User: What surface does this antibody Fv cover on its target, a cupin domain-containing protein from Corynebacterium ammoniagenes?

Target: MVEFASAPRVDLGGAGIVERLITPPTQRDIQIIHMTVDGHGHGEEEPYTMNCTTESVHVITGSFVVRTSAEEFTLAAGDTLTFPGAEPHTWRNPTGEKAEVLWVLTGVS

Starting design: VH: QVQLVESGGGLVKPGGSLRLSCVSSGFTDIGFGESWVRQAPGGGLEWVANIKVLSDKPYYVDSVKGRFTSSRDNTKNSLFLQLNSLRAEDTGIYYCTRIGYIPENWGQGTLVTVSS VL: DVVLTQSPLSLPVILGQPASISCRSSQSLVDSEGETLLNWFQQRPGQSPRRLIYKVSDRDSGVPERFSGSGSGTDFTLEISRVEAEDVGIYYCMQTLQLPPTFGQGTKVEIK

Predicted complex (target, then binder):
């Protein structure tokens, strides 16, 4: 069991972004990252991939945009987007309100 | 205790190349990443690059973009920094480190000397 | 890039006396959850840097209580309450709020 209050934070390069690893850090079958993003916050400008088989993002609160190589998806609270870990993507918070999302990764390598 | 051990430093002429390695003695946790920090003669510290366990997208400081390439092999707990087109100003001790994490660890460093 | 400015850059001290090092940031180091991402490092002669303090005031494991950190926003201080011989070295502040992480210039602490 991982308690949220004690979950490891990634405190590097995250102005307006806070990431917490909320699954056991050594579990390679599945990992879940809780992320908060200040309004108009964004990830890397250039598309990137994840070292995993499958990646899903689920919006808890707010709005979240994911751009893949093929298209752009606007997610509202409750929405989920699933794509391969090898799919190049970027993301942003398109609104002025804080967004809260979960990243779910399977087959982490 | 997790330990980080760098290797691959040496003496090289300007324009030359070196490949630095960093090996972790422990299991690399998901969500963590390692950084390269260098120290010039005279003591200044400069963060150079990182790459996270989960992401294949490294970040580089502007002064090394296009010349240095970071990569990792998670099955061997290994981090690499390929140094190309080396310049005299790249001379320094290169540390592998987990800056920004708890716990934080530094290796002993590996010396890179770029000189004619 | 976030610029960190340390003062003084050279600090001669007397054993058993207090020492204080200042670090000023060109911008706020507070993240979206209210944490302040300012760290202090020690580098003893011939050794790798070692973190002493993270999040302004939290001592890393094994760091003696004579080291304390304080400050907020853009102004930070590292204090050594009673300097010991092993405290000789260079001290750096460092921020991790924004990429690239950046260091202060360093403060050389040496015994008078």
């Amino acid at each position: 069991m991982v308690e949220f209050a004690s979950a490891p934070r990634v405190d590097l390069g995250g102005a307006g972004i806070v990431e917490r690893l909320i699954t056991p850090p050594t579990q390679r079958d599945i990992q879940i990252i809780h992320m908060t993003v200040d309004g108009h916050g964004h990830g890397e400008e250039e598309p990137y991939t994840m070292n995993c088989t499958t990646e899903s993002v689920h919006v808890i609160t707010g709005s979240f945009v994911v751009r893949t190589s093929a298209e752009e998806f606007t997610l509202a609270a409750g929405d989920t987007l699933t794509f391969p870990g090898a799919e190049p993507h970027t993301w942003r918070n398109p609104t002025g309100e804080k967004a809260e999302v979960l990243w779910v990764l399977t087959g982490v390598s | 205790q997790v330990q980080l051990v760098e290797s691959g430093g040496g003496l090289v002429k300007p324009g030359g190349s070196l490949r630095l390695s960093c090996v972790s003695s422990g299991f690399t946790d998901i969500g963590f990443g390692e950084s390269w920090v260098r120290q010039a003669p005279g003591g200044g510290l400069e963060w150079v690059a990182n790459i996270k366990v989960l992401s294949d997208k490294p970040y580089y400081v502007d002064s090394v973009k296009g010349r240095f390439t970071s990569s990792r092999d998670n099955t061997k707990n290994s981090l690499f920094l390929q140094l190309n087109s080396l310049r005299a100003e790249d001379t320094g001790i290169y540390y592998c480190t987990r800056i920004g994490y708890i716990p934080e660890n530094w290796g002993q460093g590996t010396l890179v000397t770029v000189s004619s | 890039d976030v610029v960190l400015t340390q003062s003084p850059l050279s600090l001669p001290v007397i054993l058993g006396q207090p020492a204080s090092i200042s670090c000023r940031s060109s911008q706020s180091l507070v993240d979206s959850e209210g944490e302040t991402l300012l760290n202090w490092f020690q580098q003893r002669p011939g050794q790798s840097p070692r973190r002493l303090i993270y999040k302004v005031s939290d001592r890393d494991s094994g760091v003696p209580e004579r080291f304390s950190g304080s400050g907020s926003g853009t102004d930070f201080t590292l204090e050594i309450s009673r300097v010991e011989a092993e405290d000789v070295g260079i001290y750096y502040c460092m921020q991790t709020l924004q990429l690239p992480p950046t260091f202060g210039q360093g403060t050389k602490v040496e015994i008078k």

Expert: It covers mostly loops, around Pro8 to Gly14, Pro25 to Arg28 and Tyr48 to Asn51, plus nearby strands and the C-terminal end. Target residues carry no prefix, while H: and L: mark the antibody's heavy and light chains, numbered sequentially. All structures and binding effects here are computed, so experiments might find otherwise.

User: What happens with H:aspartate 56 to asparagine and L:proline 101 to tyrosine?

Expert: The pair is predicted to be damaging. H:Asp56 in CDR-H2 hydrogen-bonds to Thr49, while L:Pro101 in CDR-L3 has no consistent contact. The variant cannot be placed reliably on the target, so contacts offer no explanation, and the starting design stays.

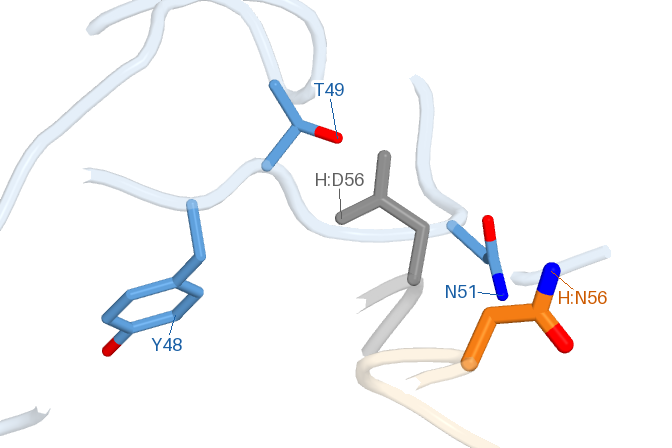
H:aspartate 56 to asparagine near Tyr48, Thr49 and Asn51, with the old side chain gray, the new one orange and target residues blue. The close-ups each come from a single predicted structure, whose polar contacts are dashed; some don't hold up in repeat predictions, and the text doesn't count them.

User: How about H:phenylalanine 27 to asparagine with L:glutamate 33 to aspartate?

Expert: These are predicted to be tolerated, with no real change, and are not kept. In CDR-H1, position 27 goes from no regular contact to grazing Thr26. In CDR-L1, L:Glu33 forms salt bridges with Arg9 and Arg20 and rests on Val18, whereas the shorter aspartate pairs with Arg20 and Lys98. Either acid seems to find partners on this basic patch.

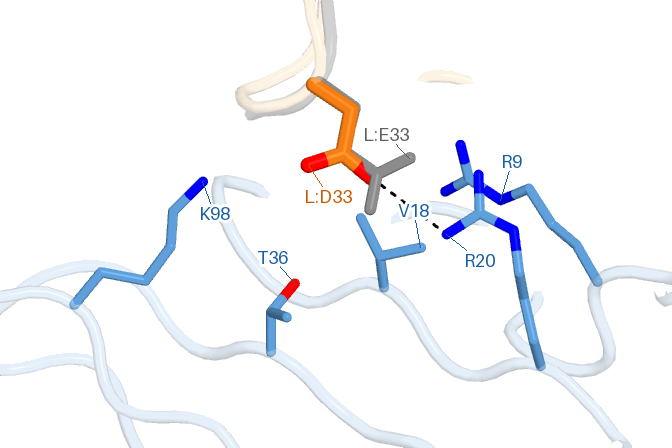
L:glutamate 33 to aspartate, with Arg9, Val18, Arg20 and Lys98.

User: And H:glycine 33 to tyrosine with L:aspartate 58 to asparagine?

Expert: This variant is predicted to be advantageous and becomes the best design so far. Where glycine offers no contact, H:Tyr33 in CDR-H1 lies against Val10, Asp11 and Leu12 and hydrogen-bonds to the Val10 backbone. Neighboring H:Phe32 also reaches Leu21. The CDR-L2 position makes no lasting contact either way, so the tyrosine is the likelier cause, though it is not tested alone.

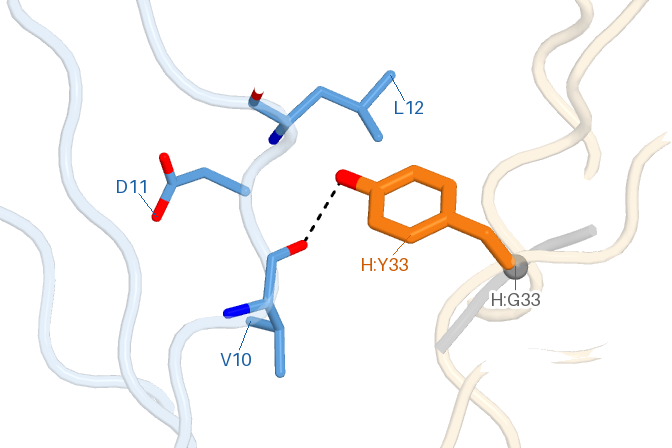
H:glycine 33 to tyrosine beside Val10, Asp11 and Leu12.

User: What about H:phenylalanine 32 to leucine with H:tyrosine 33 to arginine?

Expert: The prediction is that they are damaging, so both are dropped. They remove the phenylalanine ring from Pro8, Val10 and Leu21, and the tyrosine ring from the Val10 to Leu12 stretch. No dependable binding arrangement emerges, leaving the responsible edit unclear.

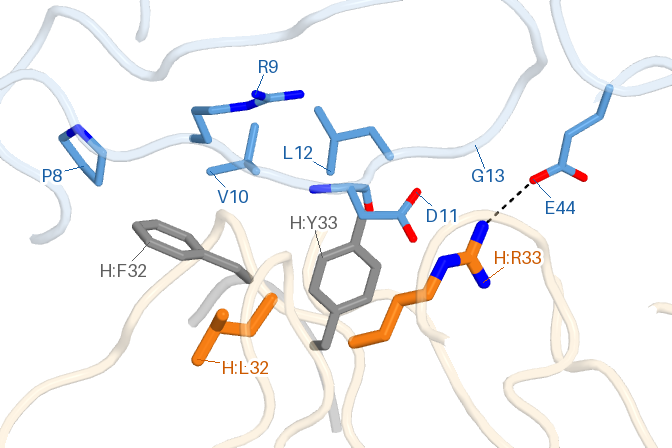
H:phenylalanine 32 to leucine and H:tyrosine 33 to arginine near the Pro8 to Gly13 stretch.

User: What does H:aspartate 56 to asparagine do alone?

Expert: On the current background it is predicted to be advantageous, and it is kept. The aspartate's hydrogen bond, here to Asn51, gives way to a faint touch. H:Phe32 leaves Pro8 and H:Leu54 leaves Leu105, but salt bridges appear from L:Glu33 to Arg9 and L:Lys55 to Asp11. A neutral amide may be easier to bury than an acid, though its own contacts do not explain the gain.

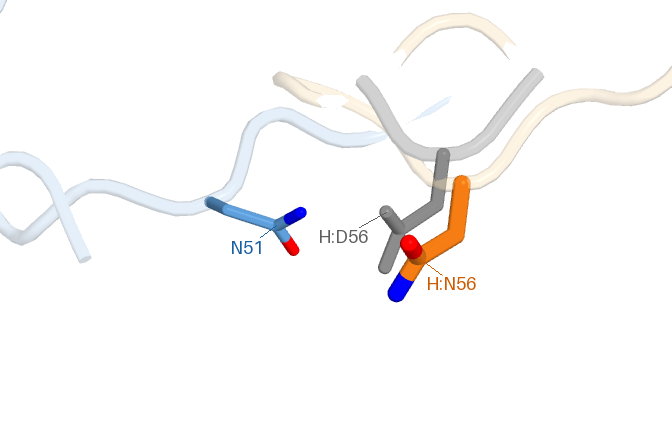
H:aspartate 56 to asparagine beside Asn51.

User: And L:leucine 99 to aspartate?

Expert: That is predicted to be severely damaging and is discarded. The CDR-L3 leucine sits against Leu12 and Gly13, while aspartate brings negative charge close to Asp11. Repulsion and lost nonpolar contact probably both matter. The backbone hydrogen bond from L:Thr96 to Gly13 also disappears.

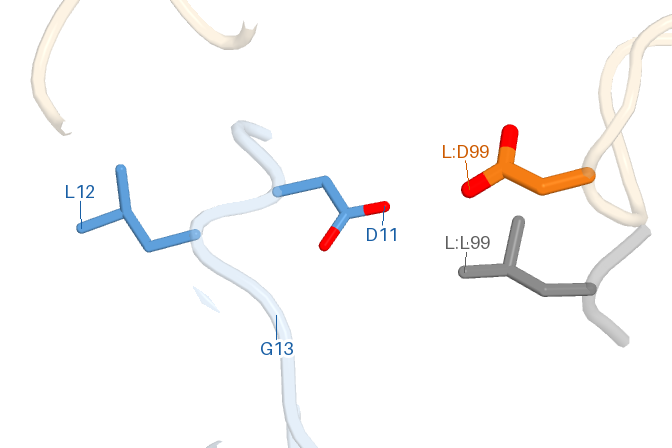
L:leucine 99 to aspartate near Asp11, Leu12 and Gly13.

User: What follows from H:phenylalanine 32 to leucine, H:serine 55 to alanine and H:proline 58 to isoleucine?

Expert: Together they are predicted to be advantageous, and all carry forward. H:Leu32 holds on to Val10 but not Leu21. In CDR-H2, H:Ala55 nestles against Leu12 and Tyr48, where serine meets Met50, while position 58 remains without regular contact. The antibody shifts, bringing H:Lys52 against Asp11 and moving the H:Tyr33 hydrogen bond to the Asp11 backbone as its ring leaves Val10 and Leu12. Alanine plausibly suits its nonpolar neighbors, but no edit can take sole credit.

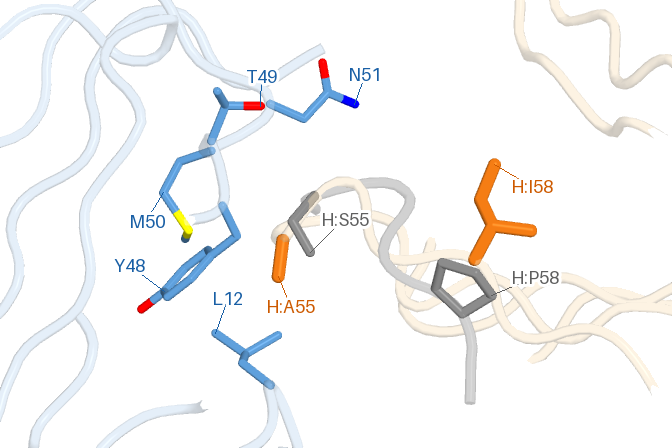
H:serine 55 to alanine and H:proline 58 to isoleucine, with Leu12 and Tyr48 to Asn51.

User: What if H:tyrosine 33 to glycine is combined with H:asparagine 56 to aspartate?

Expert: Reverting both is predicted to be highly damaging, so neither is adopted. Glycine loses the tyrosine's hold on Asp11. H:Asn56, by now touching Asn51 and hydrogen-bonded to Thr49's side chain and backbone, becomes an aspartate with only a backbone link to Thr49. The antibody moves, and H:Ile30 loses its backbone bond to Pro25. This fits the earlier gains without separating them.

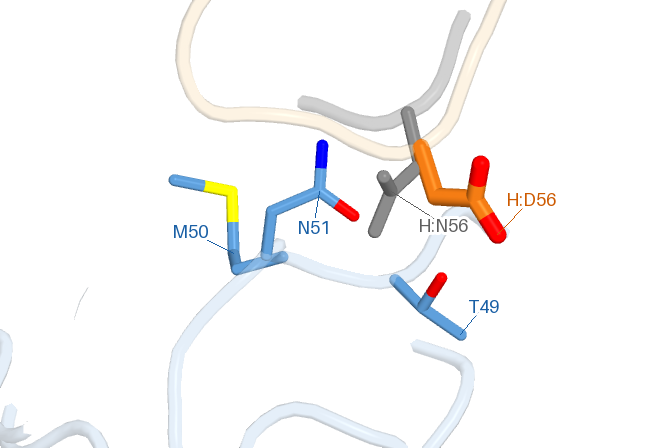
H:asparagine 56 to aspartate beside Thr49, Met50 and Asn51.

User: How do H:isoleucine 99 to glutamate and H:tyrosine 101 to glutamate fare?

Expert: These CDR-H3 edits are predicted to be advantageous and join the best design so far. Position 99 has no persistent contact before or after. H:Tyr101 touches Pro8, Leu21 and Pro25, whereas glutamate retains only Pro25, and H:Tyr59 loses a hydrogen bond to Glu44. The contacts do not account for the improvement.

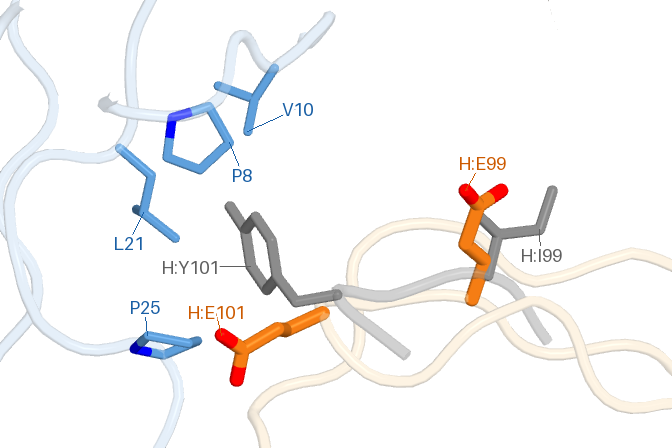
H:isoleucine 99 to glutamate and H:tyrosine 101 to glutamate, with Pro8, Val10, Leu21 and Pro25.

User: And L:proline 101 to tyrosine by itself?

Expert: It is predicted to be tolerated, making essentially no difference, and proline stays. Neither residue engages the target consistently. Since neither edit of the first variant hurts alone in later designs, that loss may depend on their pairing or on the background.

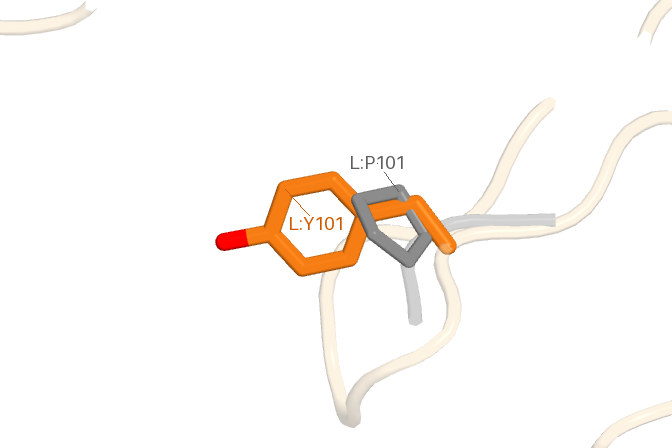
L:proline 101 to tyrosine, with no target residue close enough to draw.

User: What about H:leucine 32 to tryptophan with H:tyrosine 33 to arginine?

Expert: The combination is predicted to be very damaging and is set aside. Tryptophan adds Pro8 and Leu21 to leucine's Val10 contact, but arginine gives up the bond to the Asp11 backbone and finds no stable partner. Framework H:Asn74 also loses its bond to Ser109. Both variants with this arginine fare poorly, suggesting that a positive charge cannot replace the tyrosine.

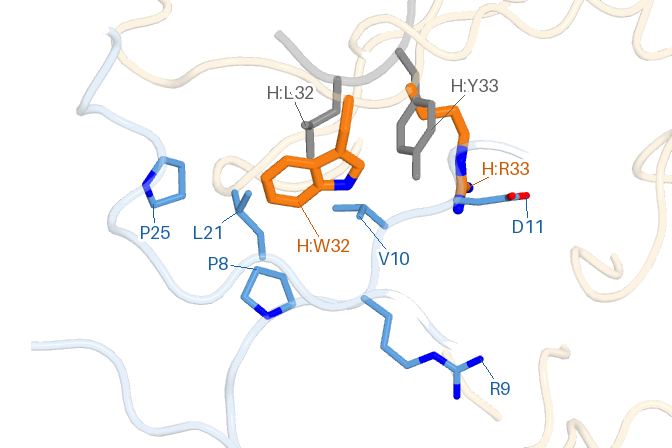
H:leucine 32 to tryptophan and H:tyrosine 33 to arginine near Pro8 to Asp11, Leu21 and Pro25.

User: And H:alanine 55 to valine with H:asparagine 56 to glutamine?

Expert: These enlargements are predicted to be damaging and are not retained. Valine adds Met50 to alanine's Leu12 and Tyr48 contacts. Glutamine still hydrogen-bonds to Thr49, but its backbone partner switches from Thr49 to Met50, and H:Lys57 loses its bond to the Leu12 backbone. The extra bulk may disturb a close fit.

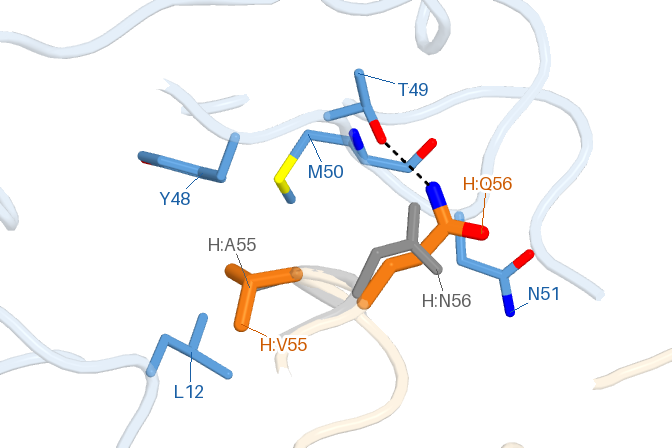
H:alanine 55 to valine and H:asparagine 56 to glutamine, with Leu12 and Tyr48 to Asn51.

User: What comes of H:tyrosine 33 to tryptophan, H:valine 53 to isoleucine and H:alanine 55 to arginine?

Expert: A strongly damaging effect is predicted, so the best design so far stands. Tryptophan leans on Leu12 without the bond to Asp11. Position 53 goes from brushing Asn51 to bonding with it through the backbone. Arginine leaves Leu12, bonds to Tyr48 and pairs with Glu19. Meanwhile H:Lys52 loses its Asp11 salt bridge and H:Leu54 leaves Leu12, losses that may outweigh the new contacts.

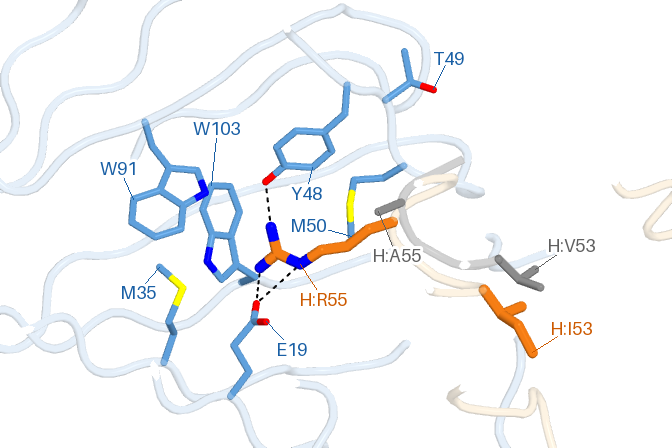
H:valine 53 to isoleucine and H:alanine 55 to arginine, with Glu19, Tyr48, Thr49 and Met50.

User: How about H:lysine 52 to arginine, H:leucine 54 to tyrosine and H:glutamate 101 to glutamine?

Expert: This set is predicted to be badly damaging and goes no further. Arginine keeps lysine's Asp11 and Leu12 contacts, adding a bond to the Asp11 backbone and a salt bridge to Glu44. Tyrosine trades Leu12 for Leu21, Gln31, Leu105 and Val108, while glutamine still touches Pro25. H:Asn56 and H:Lys57 lose their bonds to the Thr49 and Leu12 backbones, so the larger residues may unseat CDR-H2.

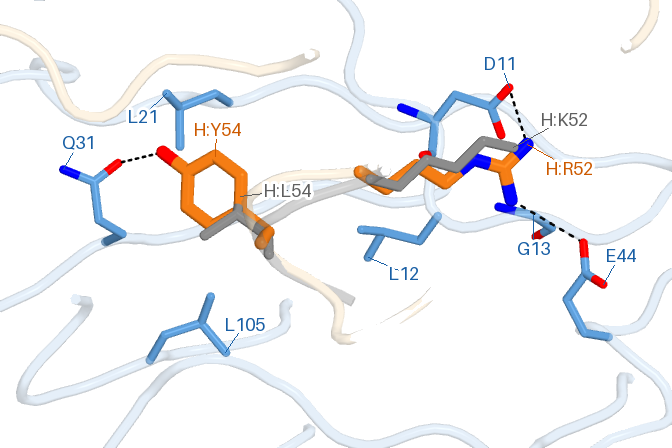
H:lysine 52 to arginine and H:leucine 54 to tyrosine, with Asp11, Leu12, Leu21, Gln31, Glu44 and Leu105.

User: And H:leucine 32 to isoleucine with H:lysine 52 to arginine?

Expert: Predictions mark this pair as damaging, and it is left out. Isoleucine touches Val10 as leucine does. Arginine preserves the Asp11 salt bridge and Leu12 contact and adds a bond to the Asp11 backbone. Nothing in these contacts explains the decline.

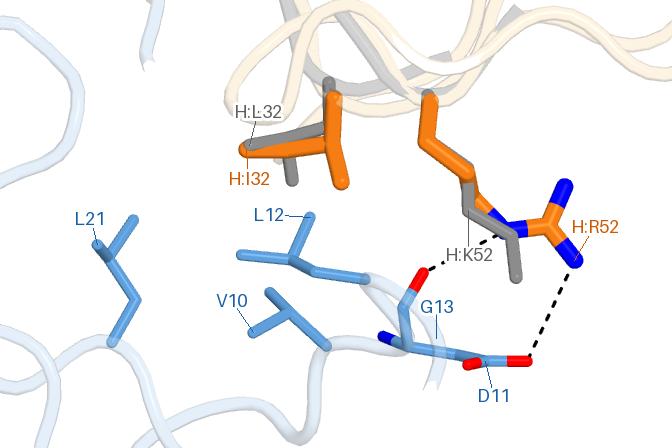
H:leucine 32 to isoleucine and H:lysine 52 to arginine near Val10 to Gly13 and Leu21.

User: Which design is best overall?

Expert: The variant that introduces the CDR-H3 glutamates is predicted to be far better than the start, with a confidently modelled interface. It carries H:Leu32, H:Tyr33, H:Ala55, H:Asn56, H:Ile58, H:Glu99, H:Glu101 and L:Asn58.

Final design: VH: QVQLVESGGGLVKPGGSLRLSCVSSGFTDIGLYESWVRQAPGGGLEWVANIKVLANKIYYVDSVKGRFTSSRDNTKNSLFLQLNSLRAEDTGIYYCTREGEIPENWGQGTLVTVSS VL: DVVLTQSPLSLPVILGQPASISCRSSQSLVDSEGETLLNWFQQRPGQSPRRLIYKVSNRDSGVPERFSGSGSGTDFTLEISRVEAEDVGIYYCMQTLQLPPTFGQGTKVEIK

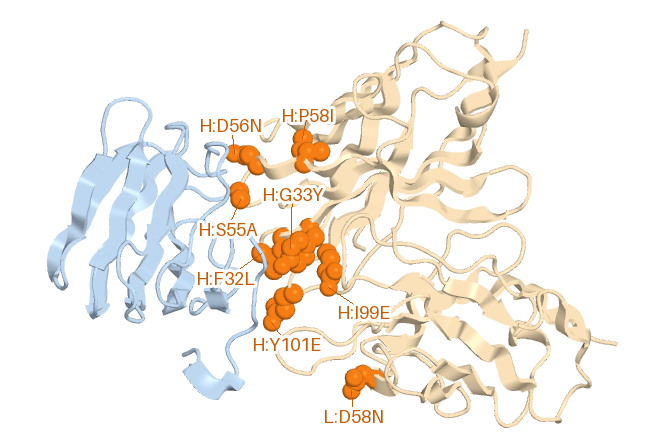
The final complex, with the target pale blue, the antibody pale orange and changed side chains as orange spheres.

User: So what does this target want from a binder?

Expert: The predictions favor an interface carried by CDR-H1 and CDR-H2. Along Val10 to Leu12, they favor H:Tyr33 bonding to the backbone, H:Lys52 pairing with Asp11, and nonpolar H:Leu32 and H:Leu54. By Tyr48 to Asn51, they favor small H:Ala55 and the short neutral amide of H:Asn56. H:Ile30 on Pro25, H:Lys57 with Glu44 and L:Glu33 with Arg9 lend support.

The clearest thing to avoid is an acid replacing L:Leu99 near Asp11. Replacing H:Tyr33 or enlarging CDR-H2 residues also looks unfavorable, although those edits always come in combinations, and extra contacts alone do not ensure better predicted binding.